Side-chain changes in a minibinder against a MerR family regulator

The target is a MerR family transcriptional regulator from Nostocales.

Target sequence: MQDTFFTSKQAAEITGCTLRQLQYWREKGVIVPVISETGTGRSIYYSKANLVELAVMVYFLSAGLSFDLAGETVKTLKDKEPELFKSGQGKRFMLLGVVGEKAAKGGTGLMLSLVEFDREKAIASVVAGKPVIPVWLDVIYQLVASRLKK

Starting binder sequence: QYQFPGMDSDDPELVFGALLAQFNKYQRKGYEITQDDLDEFVRLLRAAETAPVADVRRRLRRLFRRIQRRHERALAAAAQ

Folding the sequences together gives this model.
Amino acid sequence: MQDTFFTSKQAAEITGCTLRQLQYWREKGVIVPVISETGTGRSIYYSKANLVELAVMVYFLSAGLSFDLAGETVKTLKDKEPELFKSGQGKRFMLLGVVGEKAAKGGTGLMLSLVEFDREKAIASVVAGKPVIPVWLDVIYQLVASRLKK
Amino acid sequence: QYQFPGMDSDDPELVFGALLAQFNKYQRKGYEITQDDLDEFVRLLRAAETAPVADVRRRLRRLFRRIQRRHERALAAAAQ
């Protein structure tokens, strides 16, 4: 089987992030390209798993997460479910609003907790007026895979 | 670009996920959500597993269109 690698331009086109975001996320160590021998004359290349990581970052930012929270959440998901980004197989998660974060309002941003997905907990949080963000990496994986097929 | 893909799915789980993701986007972008909107949204979330998926999708589109039109009217009024 041939492994397929992607340039920065391809990665940005497939995932919807910008080249500036790719550079920043590399520099911060949030997304580590599979081939990243900068300064040796070799190009930077991304794997399919990297594309899924990028797509998740784009999704989190579009859902309103700060960069720091988005990056930490991706790291947590990779640690908890290492196969999610490689195969799309594994558990579904969600981000829920943390109790009391709106009452704090002393300039703190939205606080979210990553938990396993549960329909009744999601509905209860909606009824309570708290944020609920589905984190279904199998779905994001399939979106990336579909774009690779053209 | 990466919106949740369940809005047109025949899979009720994907419709459920799409409901959550899209509603979160409305909330975070400052759309007005009335109690009637919230009540219907909760009813759709509960119905998504058991009701015919086509019915859920139709009600979902109607709810989101209502929210979107209200937002557009508010923007138009503010521009006056």

Every structure here, like every gain, loss or tie in binding, is a computational estimate rather than a measurement.

What does K25P in the binder do to its interaction with the target? Nothing notable: the predicted interaction holds, and the starting design remains the incumbent, the best so far. Neither lysine nor proline at this site in helix 1 keeps steady contact with the target. Proline usually strains a helix, and binder Tyr2 loses touch with target Thr15, yet no clear penalty appears.

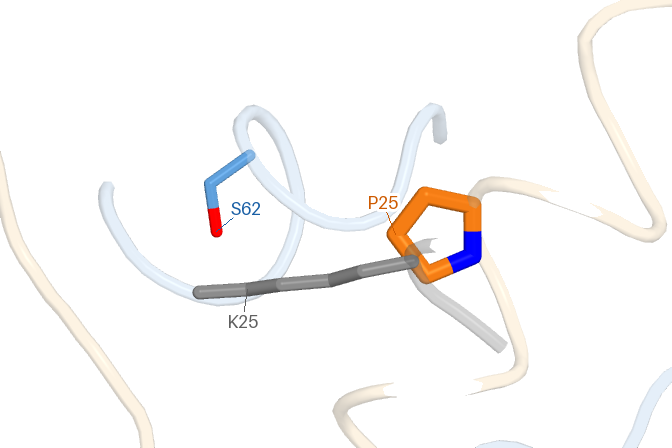
K25P beside target Ser62, with the old side chain gray, the new one orange and the target blue. Here and below, any dashes link polar atoms that lie close in one sampled model; the text follows the consensus of the predictions, so the two can differ.

Is Y2W with L20K bad news for binding? Yes, predicted binding suffers greatly, and the mutant cannot be placed reliably on the target. In the incumbent, Tyr2 lies against target Thr15, Ala55, Leu143, Val144 and Arg147, while Leu20 meets target Phe117, Val132 and Pro134. A charged lysine probably suits that nonpolar patch poorly, but the bulkier tryptophan may share the blame.

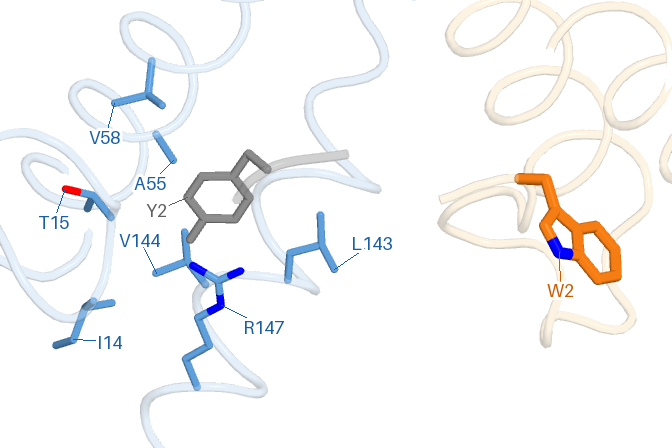
Y2W laid onto the incumbent's pose, near target Ile14, Thr15, Ala55 and Leu143.

Tighter or looser binding after G17A and R28I? Neither, really, in the prediction. In helix 1, Ala17 rests against target Pro134 and Trp136, which glycine only grazes. Ile28 gives up the arginine's hydrogen bond to the backbone of target Ala63 and reaches target Leu110, Pro131 and Ile133. With other contacts also coming and going, the added nonpolar contact brings no net gain, and neither change is kept.

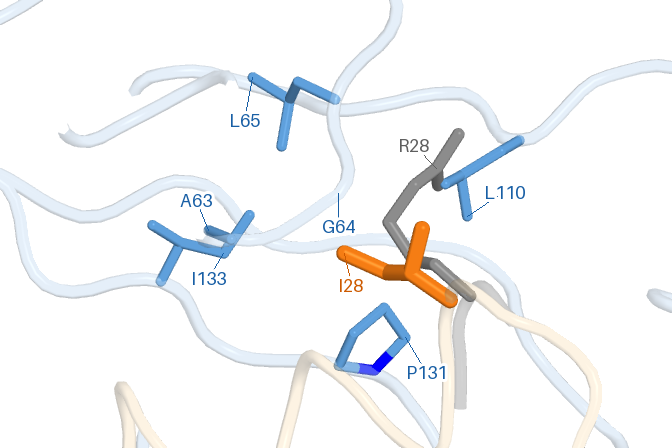
R28I, with the old binder laid onto the new pose, near target Ala63, Leu110, Pro131 and Ile133.

How do F4M and V42W affect binding? They are predicted to impair it severely. In the binder's opening loop, Met4 keeps target Tyr59 but loses the phenylalanine's contacts with target Pro134 and Trp136. In helix 2, Trp42 meets target Val127 just as valine does, adding bulk without a new partner. Lost loop contact or crowding could be responsible, and this mutant cannot separate them.

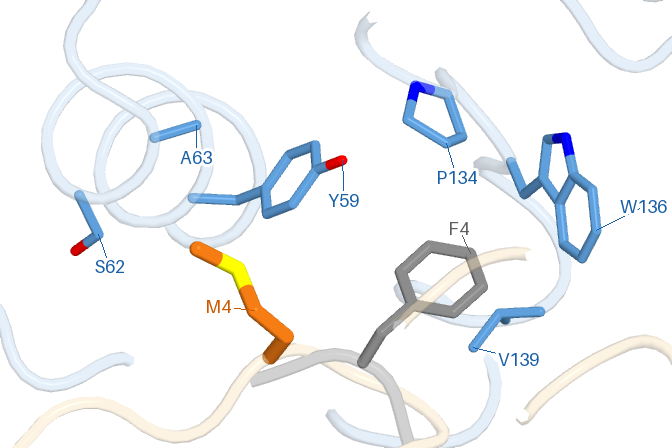
F4M near target Tyr59, Pro134 and Trp136.

What does Y2F do to the interaction? The modelled interaction holds, and the incumbent stays. Removing the hydroxyl from this loop residue removes a hydrogen bond to the backbone of target Ile14, but the ring keeps its other neighbours and adds target Val58. The hydrogen bond therefore seems dispensable.

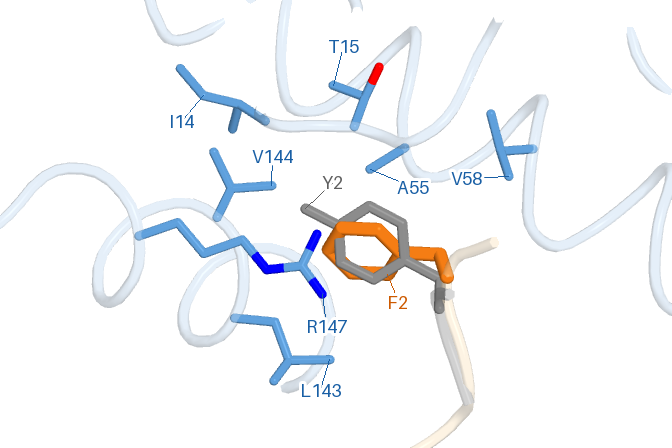
Y2F among target Ile14, Thr15, Val58, Leu143 and Arg147.

Does L20F with E49Q spell trouble for binding? No, the prediction is neutral, and neither change is adopted. Binder Phe20 keeps target Val132 and Pro134 while trading target Phe117 for Ala122 and Val126, so its surroundings stay nonpolar. In helix 2, Gln49 still touches target Arg119 but lacks the charge for the glutamate's salt bridge. Either both changes are mild or their effects cancel.

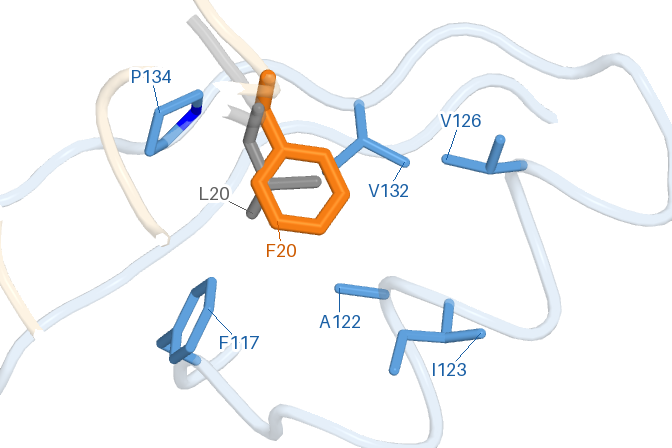
L20F near target Phe117, Ala122, Val126, Val132 and Pro134.

Is binding tighter or looser after L14I and L20F? Looser, by prediction. Binder Phe20 finds the same partners as in the previous mutant. Ile14 settles against target Val139, whereas leucine only brushes that residue and target Arg92 and Trp136. These contacts do not explain the decline. Isoleucine branches close to the backbone and may suit helix 1 less well, though its effect is not isolated.

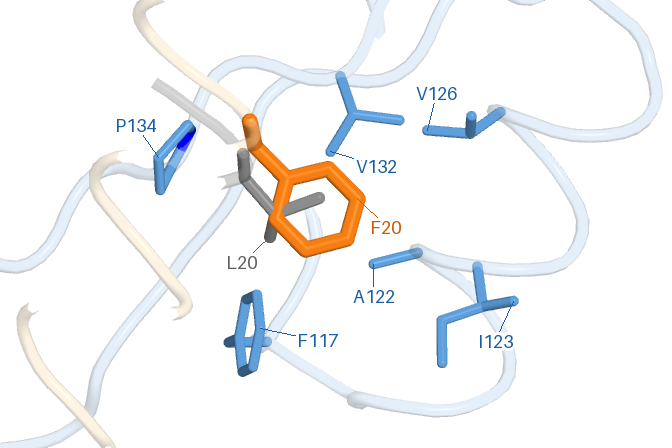
L20F with target Phe117, Ile123, Val126 and Pro134 around it.

What effect do E13W and F16T have on binding? They impair computed binding. In helix 1, Trp13 replaces a salt bridge to target Arg92 with contact across target Arg92, Phe117 and Trp136. Thr16 hydrogen-bonds to target Arg119 and keeps Trp136, but lacks the phenylalanine's reach to target Phe117 and Ile123. Losing that ring from a hydrophobic surface is a plausible cause, although the changes come together.

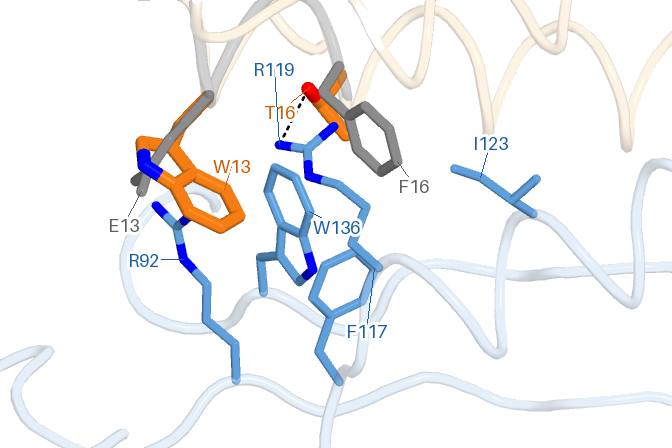
F16T and E13W near target Arg92, Phe117, Arg119, Ile123 and Trp136.

What do N24A and R28I do to the interaction? They tighten it in the prediction, and this mutant becomes the incumbent. Both helix 1 positions give up hydrogen bonds to the backbone of target Ala63. Ala24 now sits against target Pro131, and Ile28 against target Gly64, Leu110, Pro131 and Ile133. Binder Gln27 also reaches that proline and hydrogen-bonds to the backbone of target Gly129.

This largely nonpolar patch seems to favor a close fit over the old polar links. Since R28I only ties when paired with G17A, a smaller residue 24 may be what lets it pay off, but neither change is tested alone.

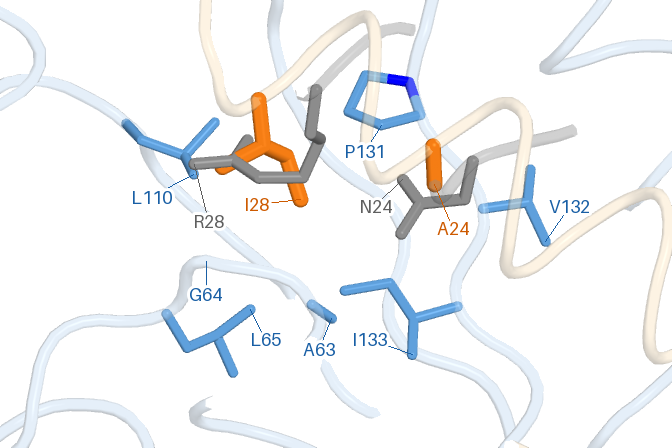
R28I and N24A near target Ala63, Gly64, Leu110, Pro131 and Ile133.

Is L45Y bad news for binding? Yes, predicted binding suffers relative to the new incumbent. In helix 2, Leu45 touches target Val126. Tyrosine instead lies against target Arg119 and Ile123 and hydrogen-bonds with the arginine. The new bonding apparently fails to repay the lost valine contact or the cost of fitting a larger, more polar side chain.

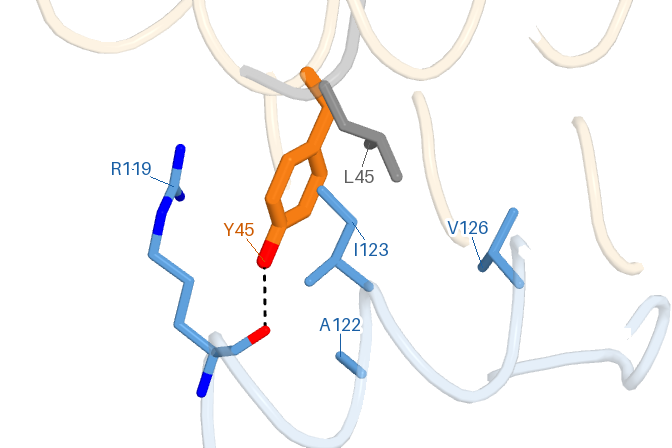
L45Y beside target Arg119, Ala122, Ile123 and Val126.

Tighter or looser when Y2F is made in this incumbent? Neither, as modelled, so tyrosine stays. Binder Tyr2 has no hydrogen bond to lose here. Phenylalanine keeps its partners and adds target Ile140 and Val144, suggesting that extra contact at this end of the loop counts for little.

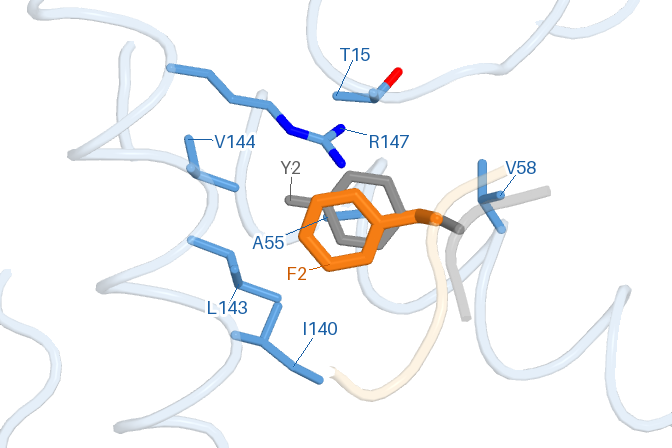
Y2F among target Thr15, Val58, Ile140, Leu143 and Val144.

How does F4M alone affect binding? It leaves predicted binding about the same and is not kept. Binder Met4 holds target Tyr59 while letting go of target Trp136 and Val139. This tolerance points toward V42W, or the combination, as the source of the earlier severe loss, with the caution that the incumbent has since changed.

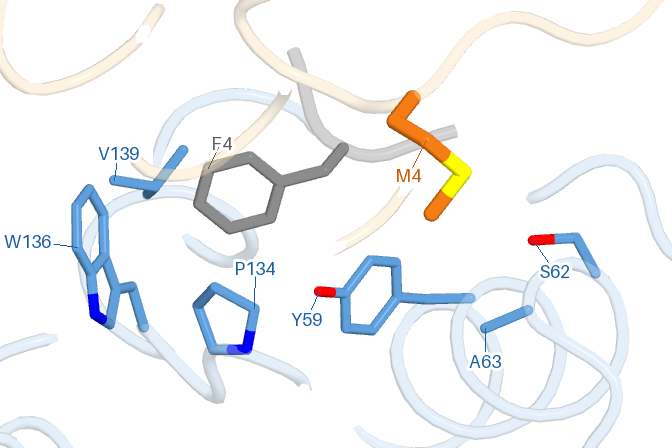
F4M beside target Tyr59, Trp136 and Val139.

What does P5L do to the interaction? Nothing of note is predicted, and proline stays. Binder Pro5 touches target Val139 and Leu143, while leucine retains only Leu143. Neither the valine contact nor the stiffness that proline gives the loop appears essential.

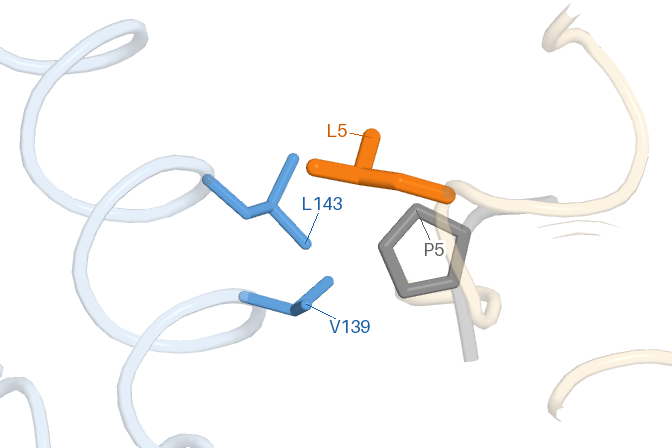
P5L next to target Val139 and Leu143.

Is E13H a problem for binding? No, the computed effect is neutral, and the incumbent stands. Binder Glu13 forms a salt bridge with target Arg92 and leans on target Trp136, whereas histidine merely skims the tryptophan. The bridge seems to add little, which makes F16T the likelier cause of the loss seen with E13W.

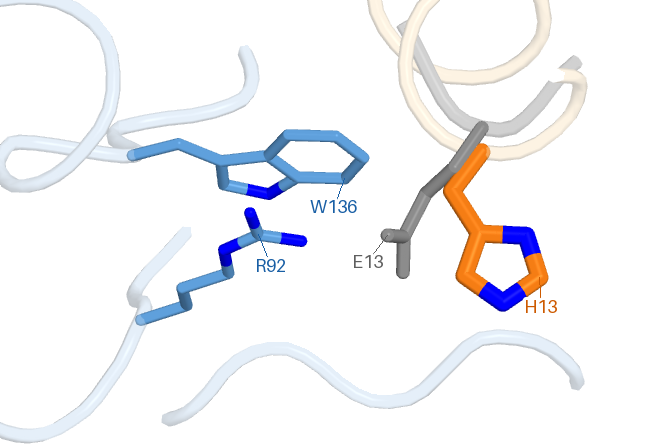
E13H near target Arg92 and Trp136.

Does F4L make binding tighter or looser? Neither, really, by prediction, so Phe4 remains. Leucine keeps target Tyr59 and Val139 and exchanges target Trp136 for Pro134, while binder Tyr2 picks up target Val144. Together with the methionine result, this suggests that the loop does not need an aromatic ring here.

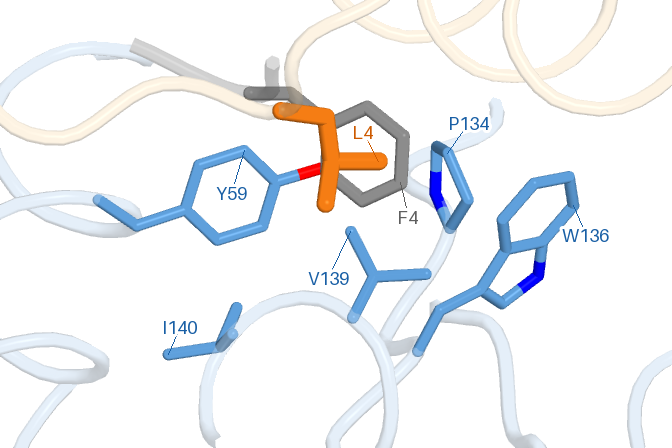
F4L among target Tyr59, Pro134, Trp136 and Val139.

What effect do A24S and I28M have on binding? They leave modelled binding essentially unchanged and are not carried forward. Binder Ser24 keeps target Pro131 and adds a hydrogen bond to the backbone of target Val132. Met28 covers much the same patch as isoleucine, swapping target Leu110 for Leu112, and binder Lys25 gains a hydrogen bond to target Ser62. A small residue is still paired with a hydrophobic one, which may explain the tie.

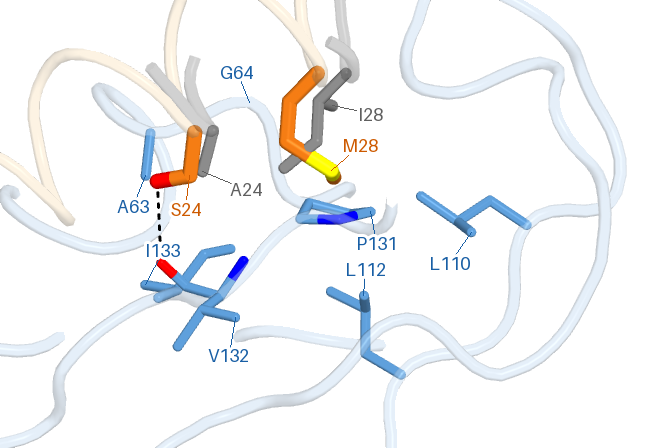
I28M and A24S near target Leu110, Leu112, Pro131 and Val132.

What do Y2F and P5F together do to the interaction? It is predicted to hold, leaving the incumbent in place. Binder Phe5 keeps target Val139 and Leu143 and adds target Tyr59, but Phe2 no longer has any lasting contact. The loop seems able to rearrange at little cost.

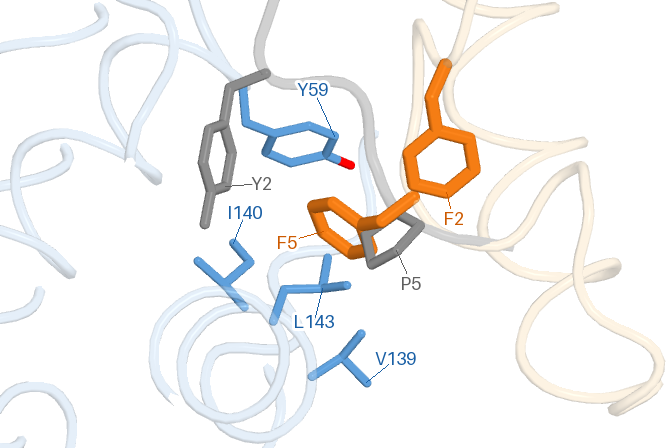
Y2F and P5F, with the old binder laid onto the new pose, near target Tyr59, Val139, Ile140 and Leu143.

Is A48L bad news for binding? No, good news: predicted binding rises, and this mutant becomes the incumbent. Neither alanine nor leucine at this helix 2 site steadily touches the target, so direct contact does not explain the gain. Elsewhere, binder Tyr2 and Phe4 gain target Ser62, Phe4 trades target Trp136 and Val139 for Ala63, and Pro5 loses target Val139. Leucine may firm up the binder's own fold or shift how it sits, though that is only an inference.

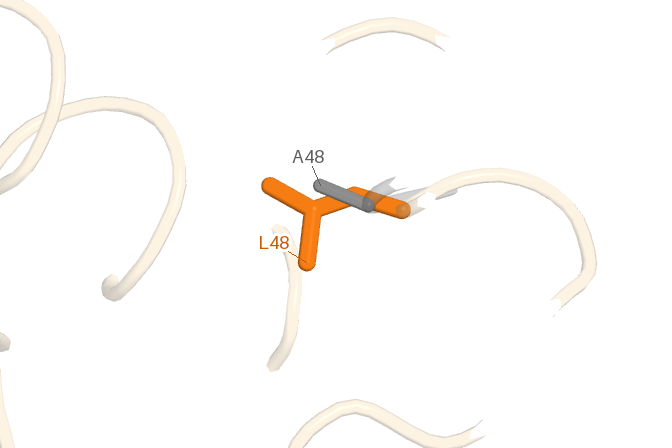
A48L, with no target residue near enough to be drawn.

The best design overall carries N24A, R28I and A48L. It is predicted to bind far better than the start, and its interface is modelled with confidence.

Final binder sequence: QYQFPGMDSDDPELVFGALLAQFAKYQIKGYEITQDDLDEFVRLLRALETAPVADVRRRLRRLFRRIQRRHERALAAAAQ

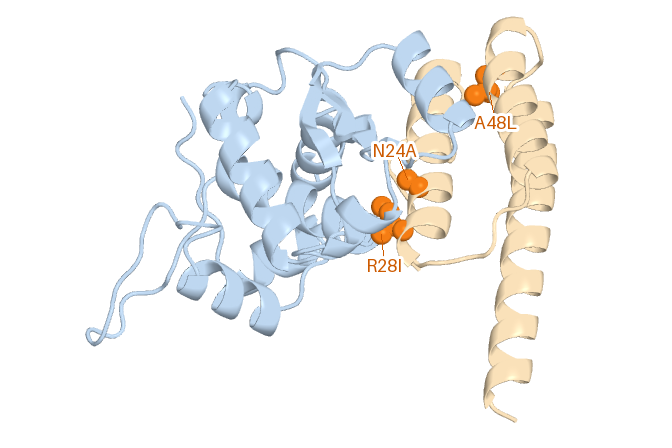
The final complex, with the target pale blue, the binder pale orange and side chains that differ from the start as orange spheres.

The predictions favor a mostly hydrophobic interface centred on binder helix 1. Phe16 covers target Phe117, Arg119 and Ile123, and Leu20 meets target Val132 and Pro134. Around target Pro131, they favor a small residue at binder position 24, alanine or serine, together with isoleucine or methionine at 28, while Gln27 bonds to the backbone of target Gly129. Helix 2 sets Leu38, Phe41 and Val42 against target Val126 and Val127, and does better with leucine than alanine at 48, outside the contact surface.

The binder's loop positions 2, 4 and 5 accept several hydrophobic side chains without predicted gain, and the salt bridges from Glu13 and Glu49 appear optional. The clearest change to avoid is tyrosine at 45. Lysine at 20, tryptophan at 2 or 42, threonine at 16 and isoleucine at 14 are also suspect, though each appears only in a paired change. Overall, the predictions favor well-fitted nonpolar side chains over added bulk or extra hydrogen bonds at the interface.